The target was a lysyl-tRNA ligase from Halobacteria, the enzyme that attaches lysine to its transfer RNA, and the sequence used may be a single domain of it. The site spanned helices and adjoining loops, with aromatic side chains exposed among polar and charged ones.

Target sequence: MTDLPDAEFDDDTGRALDELADVVEAGHGGEAIQSEIFETAREHDLDPGDLFTAGYRLFFDTDQGPKLGPFLAELDREFVVRRLRREG

Starting binder, a nanobody (VHH): QVQLQQSGGGLVQAGGSLRLSCAASGRTSSIAVVGWFRQAPGKEREFVGGIRFSDSKTTYADSVRGRFTISRDDAKATVYLQMNSLKPEDTAVYYCATSPYDYLGYNYGAFDIWGQGTQVTVSS

The predicted pose of the binder on its target:
């Protein structure tokens, strides 16, 4: 595995990413994951764009990217969960 | 489910104006936001502006603020992009896109349904 970007997030974004990881770990489909990005951001009083951007930085090293839910659902689940939890 | 049909592009001289249309059909009541994006050759698709249907709030990228205006005609299920004071750097394929989420933002990955694209070419 080549280097993936390290990114630091504030506590609220980190908790939101952890919650998103739980959705992915549970085996939900790509549209459910996409929908959860908006719901989780709302629950943590975050701009949904910040959570999208966090995901793009973790998986693409960019600030923009494709529809994130379906993209994540096509990747190896264990890898996605570790990444969202910032465990490598 | 939702289909978007675009029209109104073409070739125009710098300083000129064009109006792009984005007509929605199907389950149009599910649309919460319409966004306009553009993509120049070799560039990533970038946000131009958008409108949130719940309160008609609009937002625009800095590069077009004051020159472009988004409006809607609910009876025709159509959103317009009025482009004034066009510059050669506005040359791109323009896309409209919809989102069912009541969030007006710049991430093209947050949008579900996309129009087919309309070429706008601004000559000097």
């Amino acid at each position: 595995m080549t280097d993936l970007p390290d990114a630091e997030f504030d506590d609220d974004t980190g908790r939101a990413l952890d919650e998103l990881a739980d959705v992915v770990e549970a085996g939900h489909g790509g549209e459910a994951i996409q929908s959860e990005i908006f719901e989780t951001a709302r629950e943590h009083d975050l701009d949904p764009g910040d959570l999208f951007t966090a995901g793009y930085r973790l998986f693409f090293d960019t600030d923009q990217g494709p529809k994130l839910g379906p993209f994540l659902a096509e990747l190896d689940r264990e890898f996605v969960v570790r990444r969202l939890r910032r465990e490598g | 489910q939702v289909q978007l049909q675009q029209s109104g592009g073409g070739l125009v001289q710098a300083g000129g104006s064009l109006r792009l249309s984005c007509a929605a059909s199907g389950r149009t009541s599910s649309i919460a936001v319409v966004g306009w994006f553009r993509q120049a050759p070799g560039k990533e698709r970038e946000f131009v502006g958008g409108i949130r249907f719940s309160d008609s709030k609009t937002t625009y990228a800095d590069s077009v603020r004051g020159r472009f205006t988004i409006s809607r005609d609910d009876a025709k299920a159509t959103v317009y992009l009025q482009m004034n004071s066009l510059k050669p750097e506005d040359t791109a394929v323009y896309y409209c896109a919809t989102s069912p989420y009541d969030y007006l933002g710049y991430n093209y990955g947050a949008f579900d349904i996309w129009g087919q694209g309309t070429q706008v070419t601004v000559s000097s």

All structures and outcomes here came from comparing computed predictions, and none was measured. Residues are numbered sequentially along each chain, without an antibody numbering scheme.

The starting nanobody met the target through its third complementarity-determining loop, CDR3. Binder Tyr101, Tyr103 and Ala110 gathered around target Phe38, while Asn107 and Ala110 rested against target Phe52. The backbone of binder Tyr106, Tyr108 and Gly109 formed hydrogen bonds along the target loop containing Gln64 and Gly65, and binder Asp112 paired with target Lys67. This design was the first lead, and each variant made one substitution in whichever design led at the time.

Changing binder asparagine 107 to tyrosine was computed to be unfavorable. The asparagine had lain against target Phe52, but the variant could not be placed reliably on the target. The ring may have been too bulky for the space, although there were no trustworthy new contacts to confirm this.

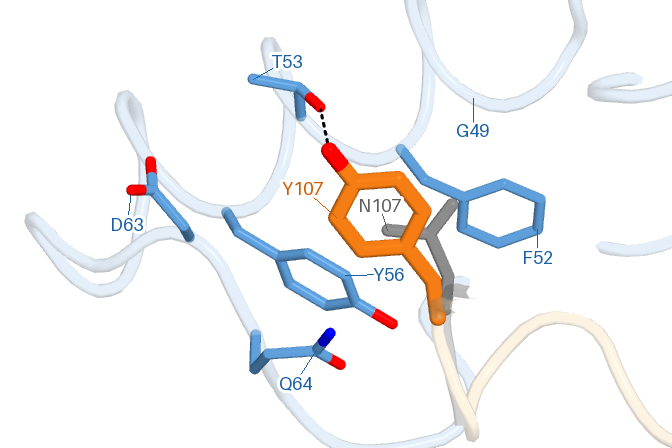
Binder asparagine 107 (gray) to tyrosine (orange), with target residues including Phe52, Thr53 and Gln64 in blue. Only one of the repeated predictions is pictured each time, with dashes for its possible hydrogen bonds; the text goes by what most predictions agree on, which may be fewer bonds.

The substitution of tyrosine 101 to aspartate was predicted to be advantageous. Tyrosine had leaned on target Ser35 and Phe38. Aspartate gave up the Ser35 contact, stayed against Phe38 and formed a salt bridge with target Arg42. Pairing its carboxylate with the positive arginine probably outweighed the lost packing, and this variant became the current lead.

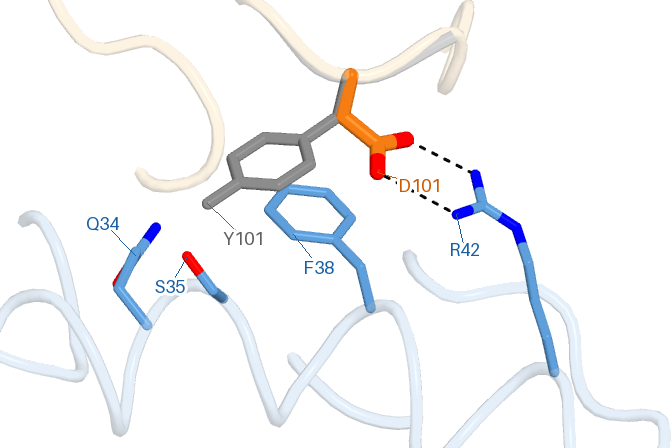
Binder tyrosine 101 to aspartate, beside target Ser35, Phe38 and Arg42.

A variant changing tyrosine 108 to phenylalanine underperformed in silico. Both rings lay against target Gln64 and Gly65, and both residues made a backbone hydrogen bond to Gln64. The only chemical difference was the hydroxyl, and the contacts did not explain why it mattered.

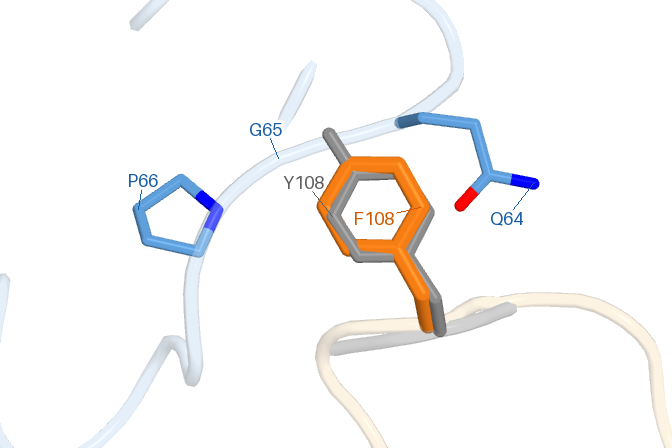
Binder tyrosine 108 to phenylalanine, with target Gln64, Gly65 and Pro66.

Tyrosine 103 to leucine was predicted to be severely damaging. In the current lead, the tyrosine covered target Phe38, Pro48 and Gly49, whereas the variant had no dependable binding arrangement. Leucine is hydrophobic but shorter and branched, so it may have been unable to span a surface that suited a flat ring.

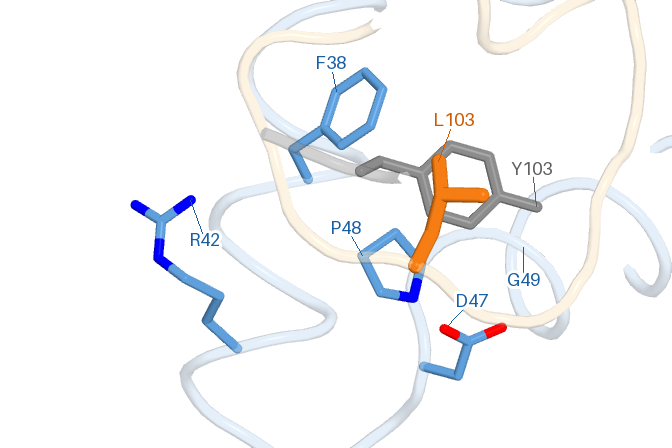
Binder tyrosine 103 to leucine, near target Phe38, Pro48 and Gly49.

Changing aspartate 101 to methionine was strongly disfavored by the calculation. Aspartate had touched target Phe38 and paired with Arg42, and with methionine the position of the nanobody became uncertain. A flexible, uncharged side chain could not replace the salt bridge, which plausibly contributed to the drop.

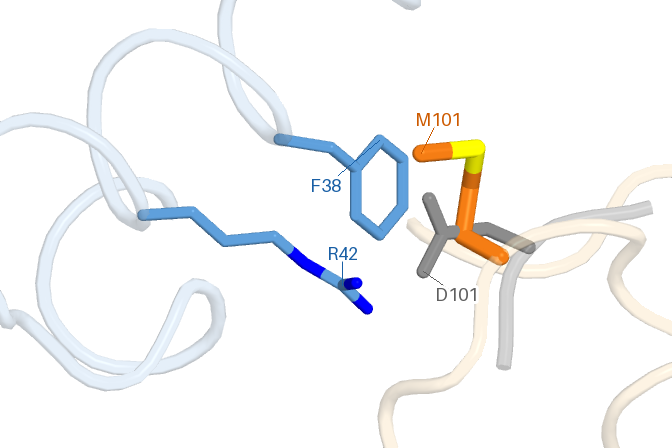
Binder aspartate 101 to methionine, with target Phe38 and Arg42.

Aspartate 101 to asparagine was computed to be unfavorable. Asparagine kept the packing against target Phe38 but lost the salt bridge to Arg42. Because these side chains have nearly the same size and shape, the comparison pointed to the negative charge as the useful feature.

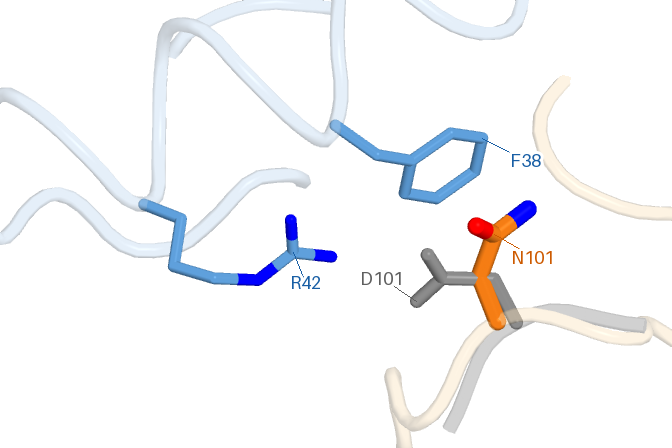
Binder aspartate 101 to asparagine, with target Phe38 and Arg42.

With asparagine 107 changed to phenylalanine, the design underperformed in silico by a wide margin. In the current lead, Asn107 touched target Phe52 and hydrogen-bonded to Thr53 and the backbone of Asp63. Phenylalanine yielded no credible model of the complex. Its side chain cannot make those bonds, and the earlier tyrosine result suggested that a large, rigid ring fitted poorly here.

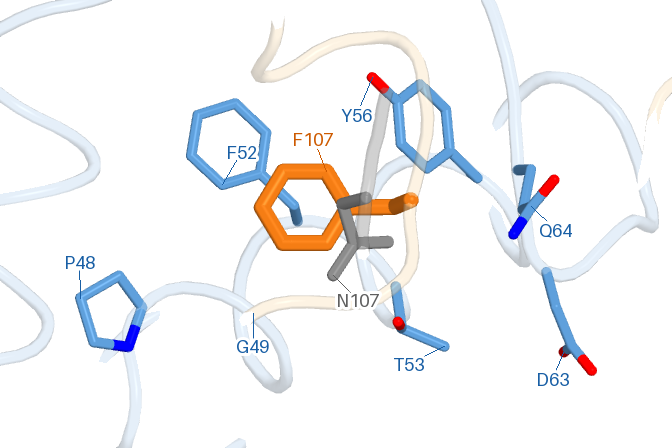
Binder asparagine 107 to phenylalanine, among target Phe52, Thr53, Tyr56 and Asp63.

Tyrosine 106 to valine was predicted to be tolerated, leaving the design about level with the current lead. The tyrosine's backbone hydrogen bond to target Gln64 gave way to a glancing contact. Elsewhere, binder Asn107 lost its bond to the backbone of target Asp63, and binder Asp112 came near the like-charged target Glu31. These shifts had little net effect, suggesting that the ring at 106 was dispensable. With no gain from valine, Tyr106 was kept.

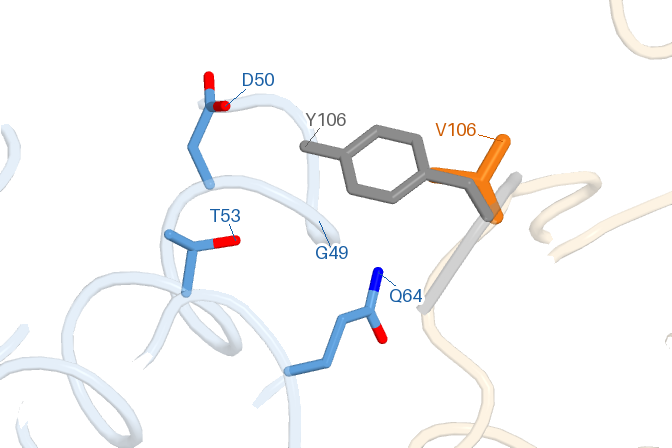
Binder tyrosine 106 to valine, with target Gly49, Asp50, Thr53 and Gln64.

The variant changing tyrosine 108 to glutamine was disfavored by the calculation. Its backbone still bonded to target Gln64, but the packing against Gln64 and Gly65 disappeared. Binder Tyr106 also lost its bond to Gln64, and Asp112 approached target Glu31. Although binder Tyr103 gained packing and a hydrogen bond with target Asp47, this apparently did not make up for the reduced contact with the Gln64 loop.

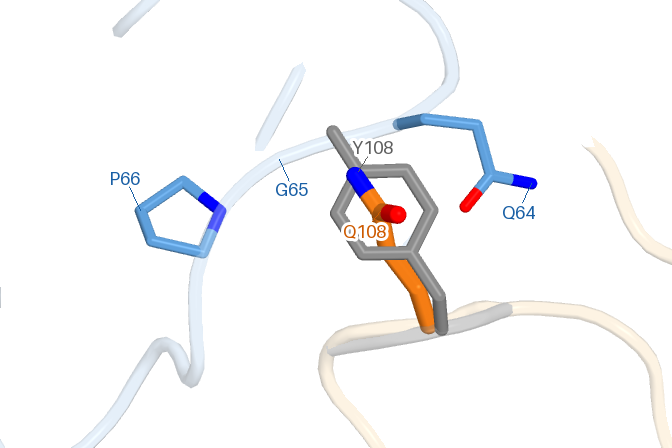
Binder tyrosine 108 to glutamine, beside target Gln64, Gly65 and Pro66.

Alanine 110 to leucine outperformed the current lead in silico. Both residues sat against target Phe38 and Phe52, but the larger leucine probably buried more of those nonpolar rings. The surrounding contacts shifted as well. Binder Tyr103 gained packing and a hydrogen bond with target Asp47, while Asp101 came close to the like-charged target Glu39. Binder Tyr106 and Tyr108 lost their backbone bonds to target Gln64, and Asn107 no longer rested on Phe52. Leu110 was carried forward with Asp101.

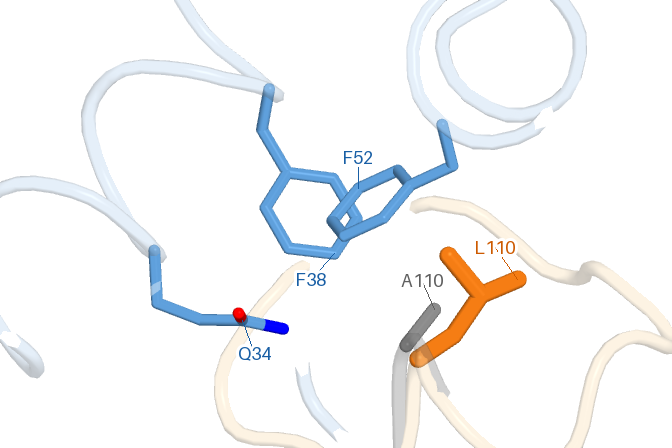
Binder alanine 110 to leucine, with target Gln34, Phe38 and Phe52.

Changing aspartate 112 to tyrosine was computed to be highly unfavorable. The aspartate had packed against target Lys67 and formed a salt bridge with it, despite lying near the negative Glu31. The tyrosine variant had no reliable placement. Any relief from repulsion was apparently small beside the cost of losing the charge pair or accommodating a ring.

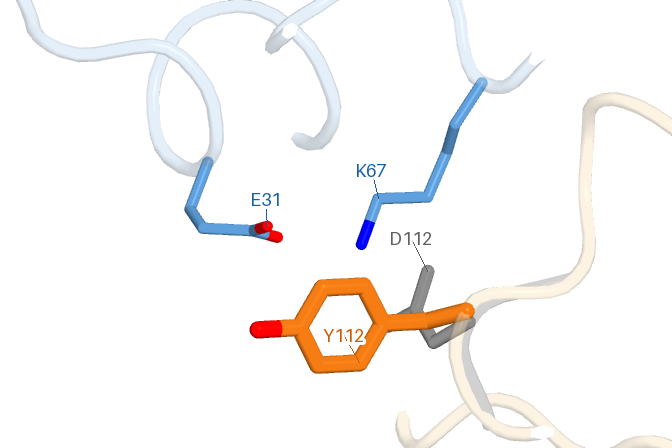
Binder aspartate 112 to tyrosine, overlaid on the earlier design's pose beside target Glu31 and Lys67.

Aspartate 101 to tyrosine, which restored the starting residue, underperformed in silico. Tyrosine lay against target Ser35 and Phe38, hydrogen-bonded to the Ser35 backbone and removed the like-charge approach to Glu39. However, it gave up the salt bridge to Arg42, which seemed to remain the more valuable interaction with Leu110 present.

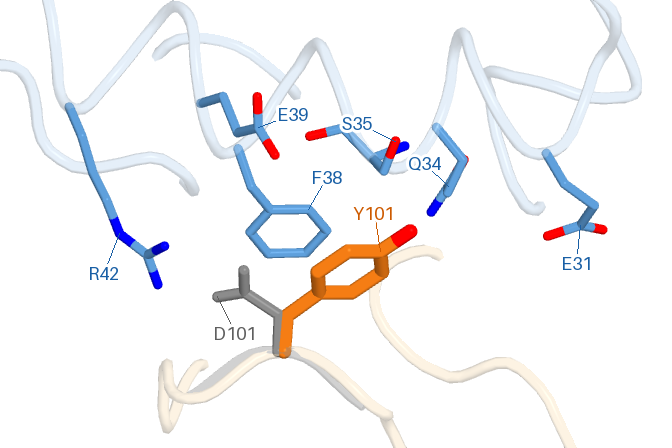
Binder aspartate 101 to tyrosine, with target Ser35, Phe38, Glu39 and Arg42.

The substitution of asparagine 107 to aspartate was predicted to be damaging. In the current lead, the asparagine only grazed target Gly49, Thr53, Tyr56, Asp63 and Gln64, and aspartate merely brushed Thr53, Asp63 and Gln64. Binder Tyr108 lost its packing against target Gln64, and Gly109 lost its backbone bond to target Gly65. A negative charge near Asp63 may have unsettled the fit along this loop.

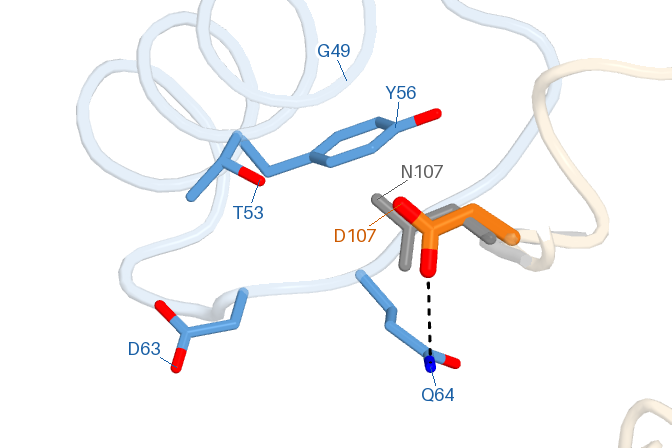
Binder asparagine 107 to aspartate, near target Thr53, Asp63 and Gln64.

Asparagine 107 to serine was heavily disfavored by the calculation. Serine replaced the light contacts with a hydrogen bond to target Gln64, and binder Asp101 was no longer close to target Glu39, but binder Tyr108 stopped packing against Gln64. The smaller side chain may have left space unfilled, though the contacts did not account for so large a drop. A new hydrogen bond was evidently no guarantee of a better prediction.

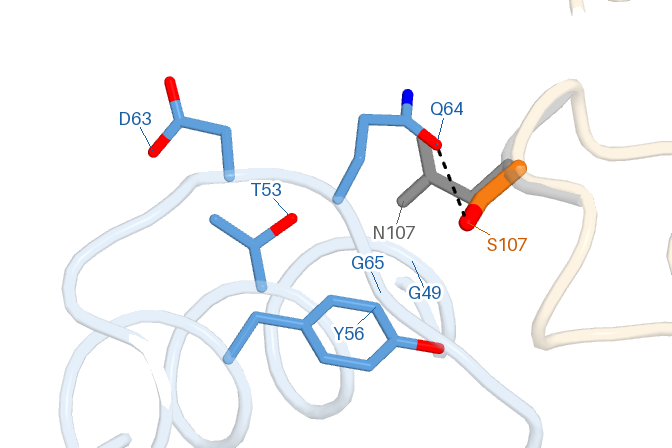
Binder asparagine 107 to serine, with target Thr53, Asp63, Gln64 and Gly65.

A variant changing glycine 109 to glutamate was predicted to be very damaging. The glycine backbone had hydrogen-bonded to target Gln34 and to the backbone of Gly65, and no convincing complex emerged with glutamate. Backbone pairing brings chains close together, which probably left little room for a long side chain.

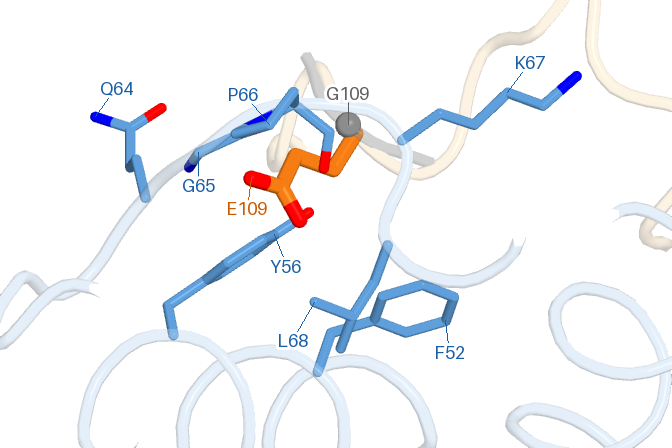
Binder glycine 109 to glutamate, overlaid on the earlier design's pose near target Phe52, Tyr56, Gly65 and Lys67.

Glycine 109 to alanine was computed to be strongly unfavorable. Adding only a methyl group to the residue that had bonded to target Gln34 and Gly65 left the complex poorly defined. Glutamate's charge was therefore unlikely to be the whole explanation for the preceding result. The position seemed to need either glycine's small size or the backbone angles it readily adopts.

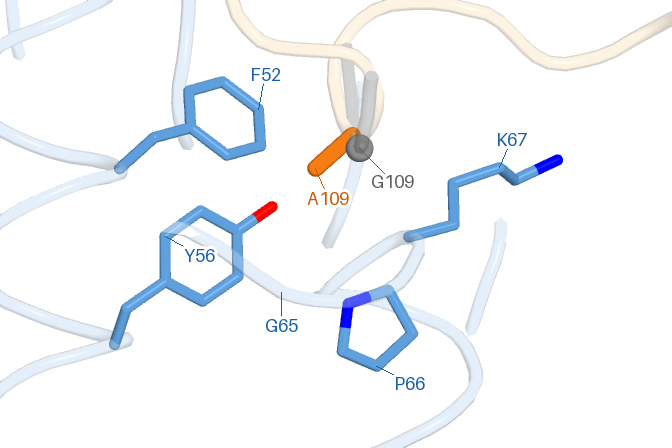
Binder glycine 109 to alanine, overlaid on the earlier design's pose near target Phe52, Tyr56 and Gly65.

With tyrosine 103 changed to glutamate, the design greatly underperformed in silico. Tyrosine had packed across target Phe38, Asp47, Pro48 and Gly49, with hydrogen bonds to Asp47 and the Gly49 backbone. The variant could not be positioned with confidence. Repulsion from Asp47 may have contributed, but uncharged leucine had also fared very poorly, so loss of the tyrosine's fit was the likelier shared cause.

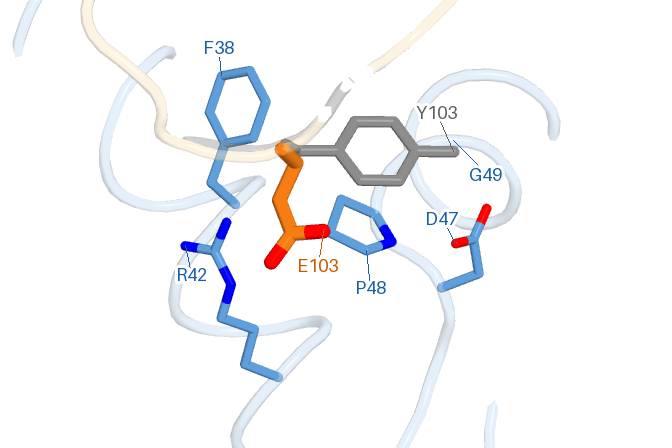
Binder tyrosine 103 to glutamate, overlaid on the earlier design's pose with target Phe38, Asp47, Pro48 and Gly49.

Asparagine 107 to leucine was strongly favored by the calculation. Where asparagine had only skimmed the surface, leucine packed against target Gly49 and Gln64, and binder Tyr108 regained its backbone hydrogen bond to Gln64. A medium-sized nonpolar side chain appeared to fill a space that serine, aspartate and asparagine occupied poorly, without the bulk of an aromatic ring. The rings, however, had been tried before Leu110 altered the local contacts. Leu107 joined Asp101 and Leu110 in the current lead.

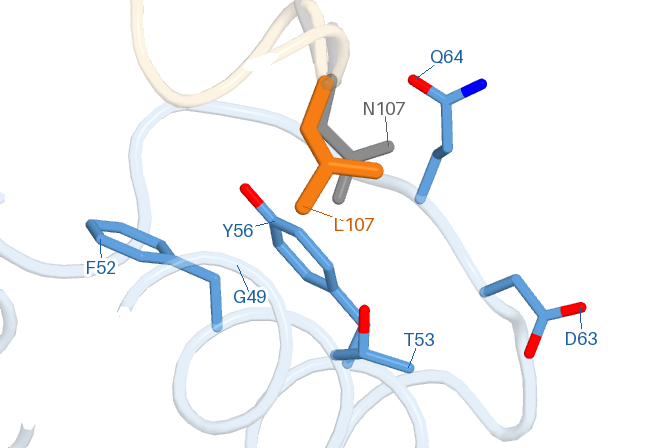
Binder asparagine 107 to leucine, among target Gly49, Phe52, Thr53 and Gln64.

Tyrosine 108 to phenylalanine, repeated in this background, was computed to be unfavorable. As before, the packing against target Gln64 and Gly65 and the backbone bond to Gln64 were preserved. The preference for the hydroxyl thus held in both backgrounds, with no contact to explain it.

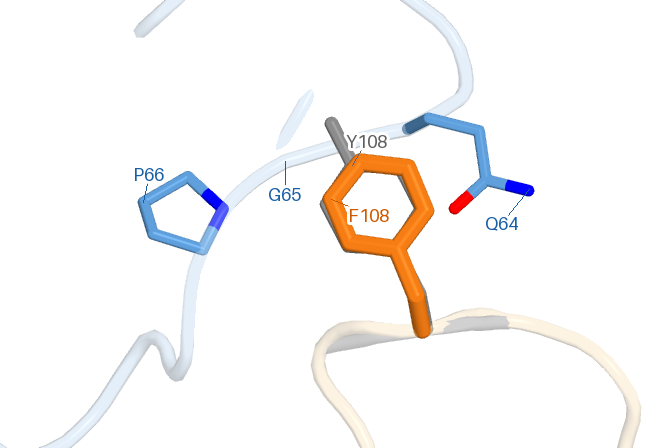
Binder tyrosine 108 to phenylalanine, alongside target Gln64, Gly65 and Pro66.

The best design overall combined tyrosine 101 to aspartate, asparagine 107 to leucine and alanine 110 to leucine. It far outperformed the starting nanobody in silico, and its interface was predicted with confidence.

Final sequence: QVQLQQSGGGLVQAGGSLRLSCAASGRTSSIAVVGWFRQAPGKEREFVGGIRFSDSKTTYADSVRGRFTISRDDAKATVYLQMNSLKPEDTAVYYCATSPDDYLGYLYGLFDIWGQGTQVTVSS

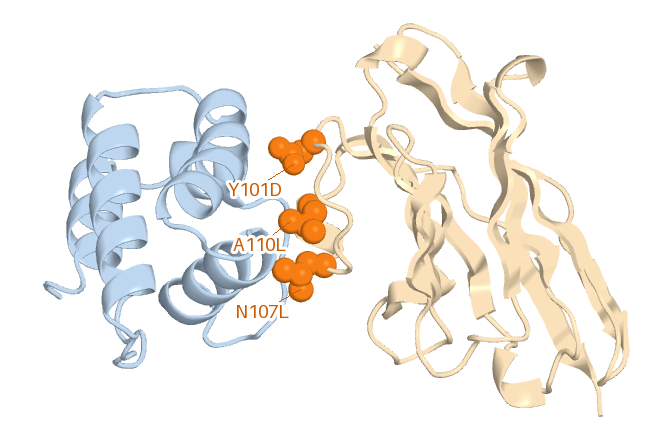
The whole final complex, with the target in pale blue, the binder in pale orange and the side chains that differ from the start as orange spheres.

Against this target, the predictions favored a CDR3 with well-fitted nonpolar packing and an acidic residue at each end of the contacting stretch. Binder Leu110 covered target Phe38 and Phe52, Leu107 fitted against target Gly49 and Gln64, and Tyr103 supplied a ring and hydrogen bonds at the patch formed by target Phe38 and Asp47 to Gly49. Binder Tyr108 and Gly109 followed the target loop at Gln64 and Gly65, while Asp101 and Asp112 paired with target Arg42 and Lys67, respectively. Binder position 106 was less demanding and accepted valine.

The predictions disfavored replacing either aspartate with the neutral residues tried, even though acidic target residues lay nearby. They also went against exchanging Tyr103 or Tyr108, adding even a methyl group at 109, and placing an aromatic, acidic or small polar residue at 107. Extra hydrophobic bulk was favored only where its shape appeared to suit the surface, as with leucine at 107 and 110.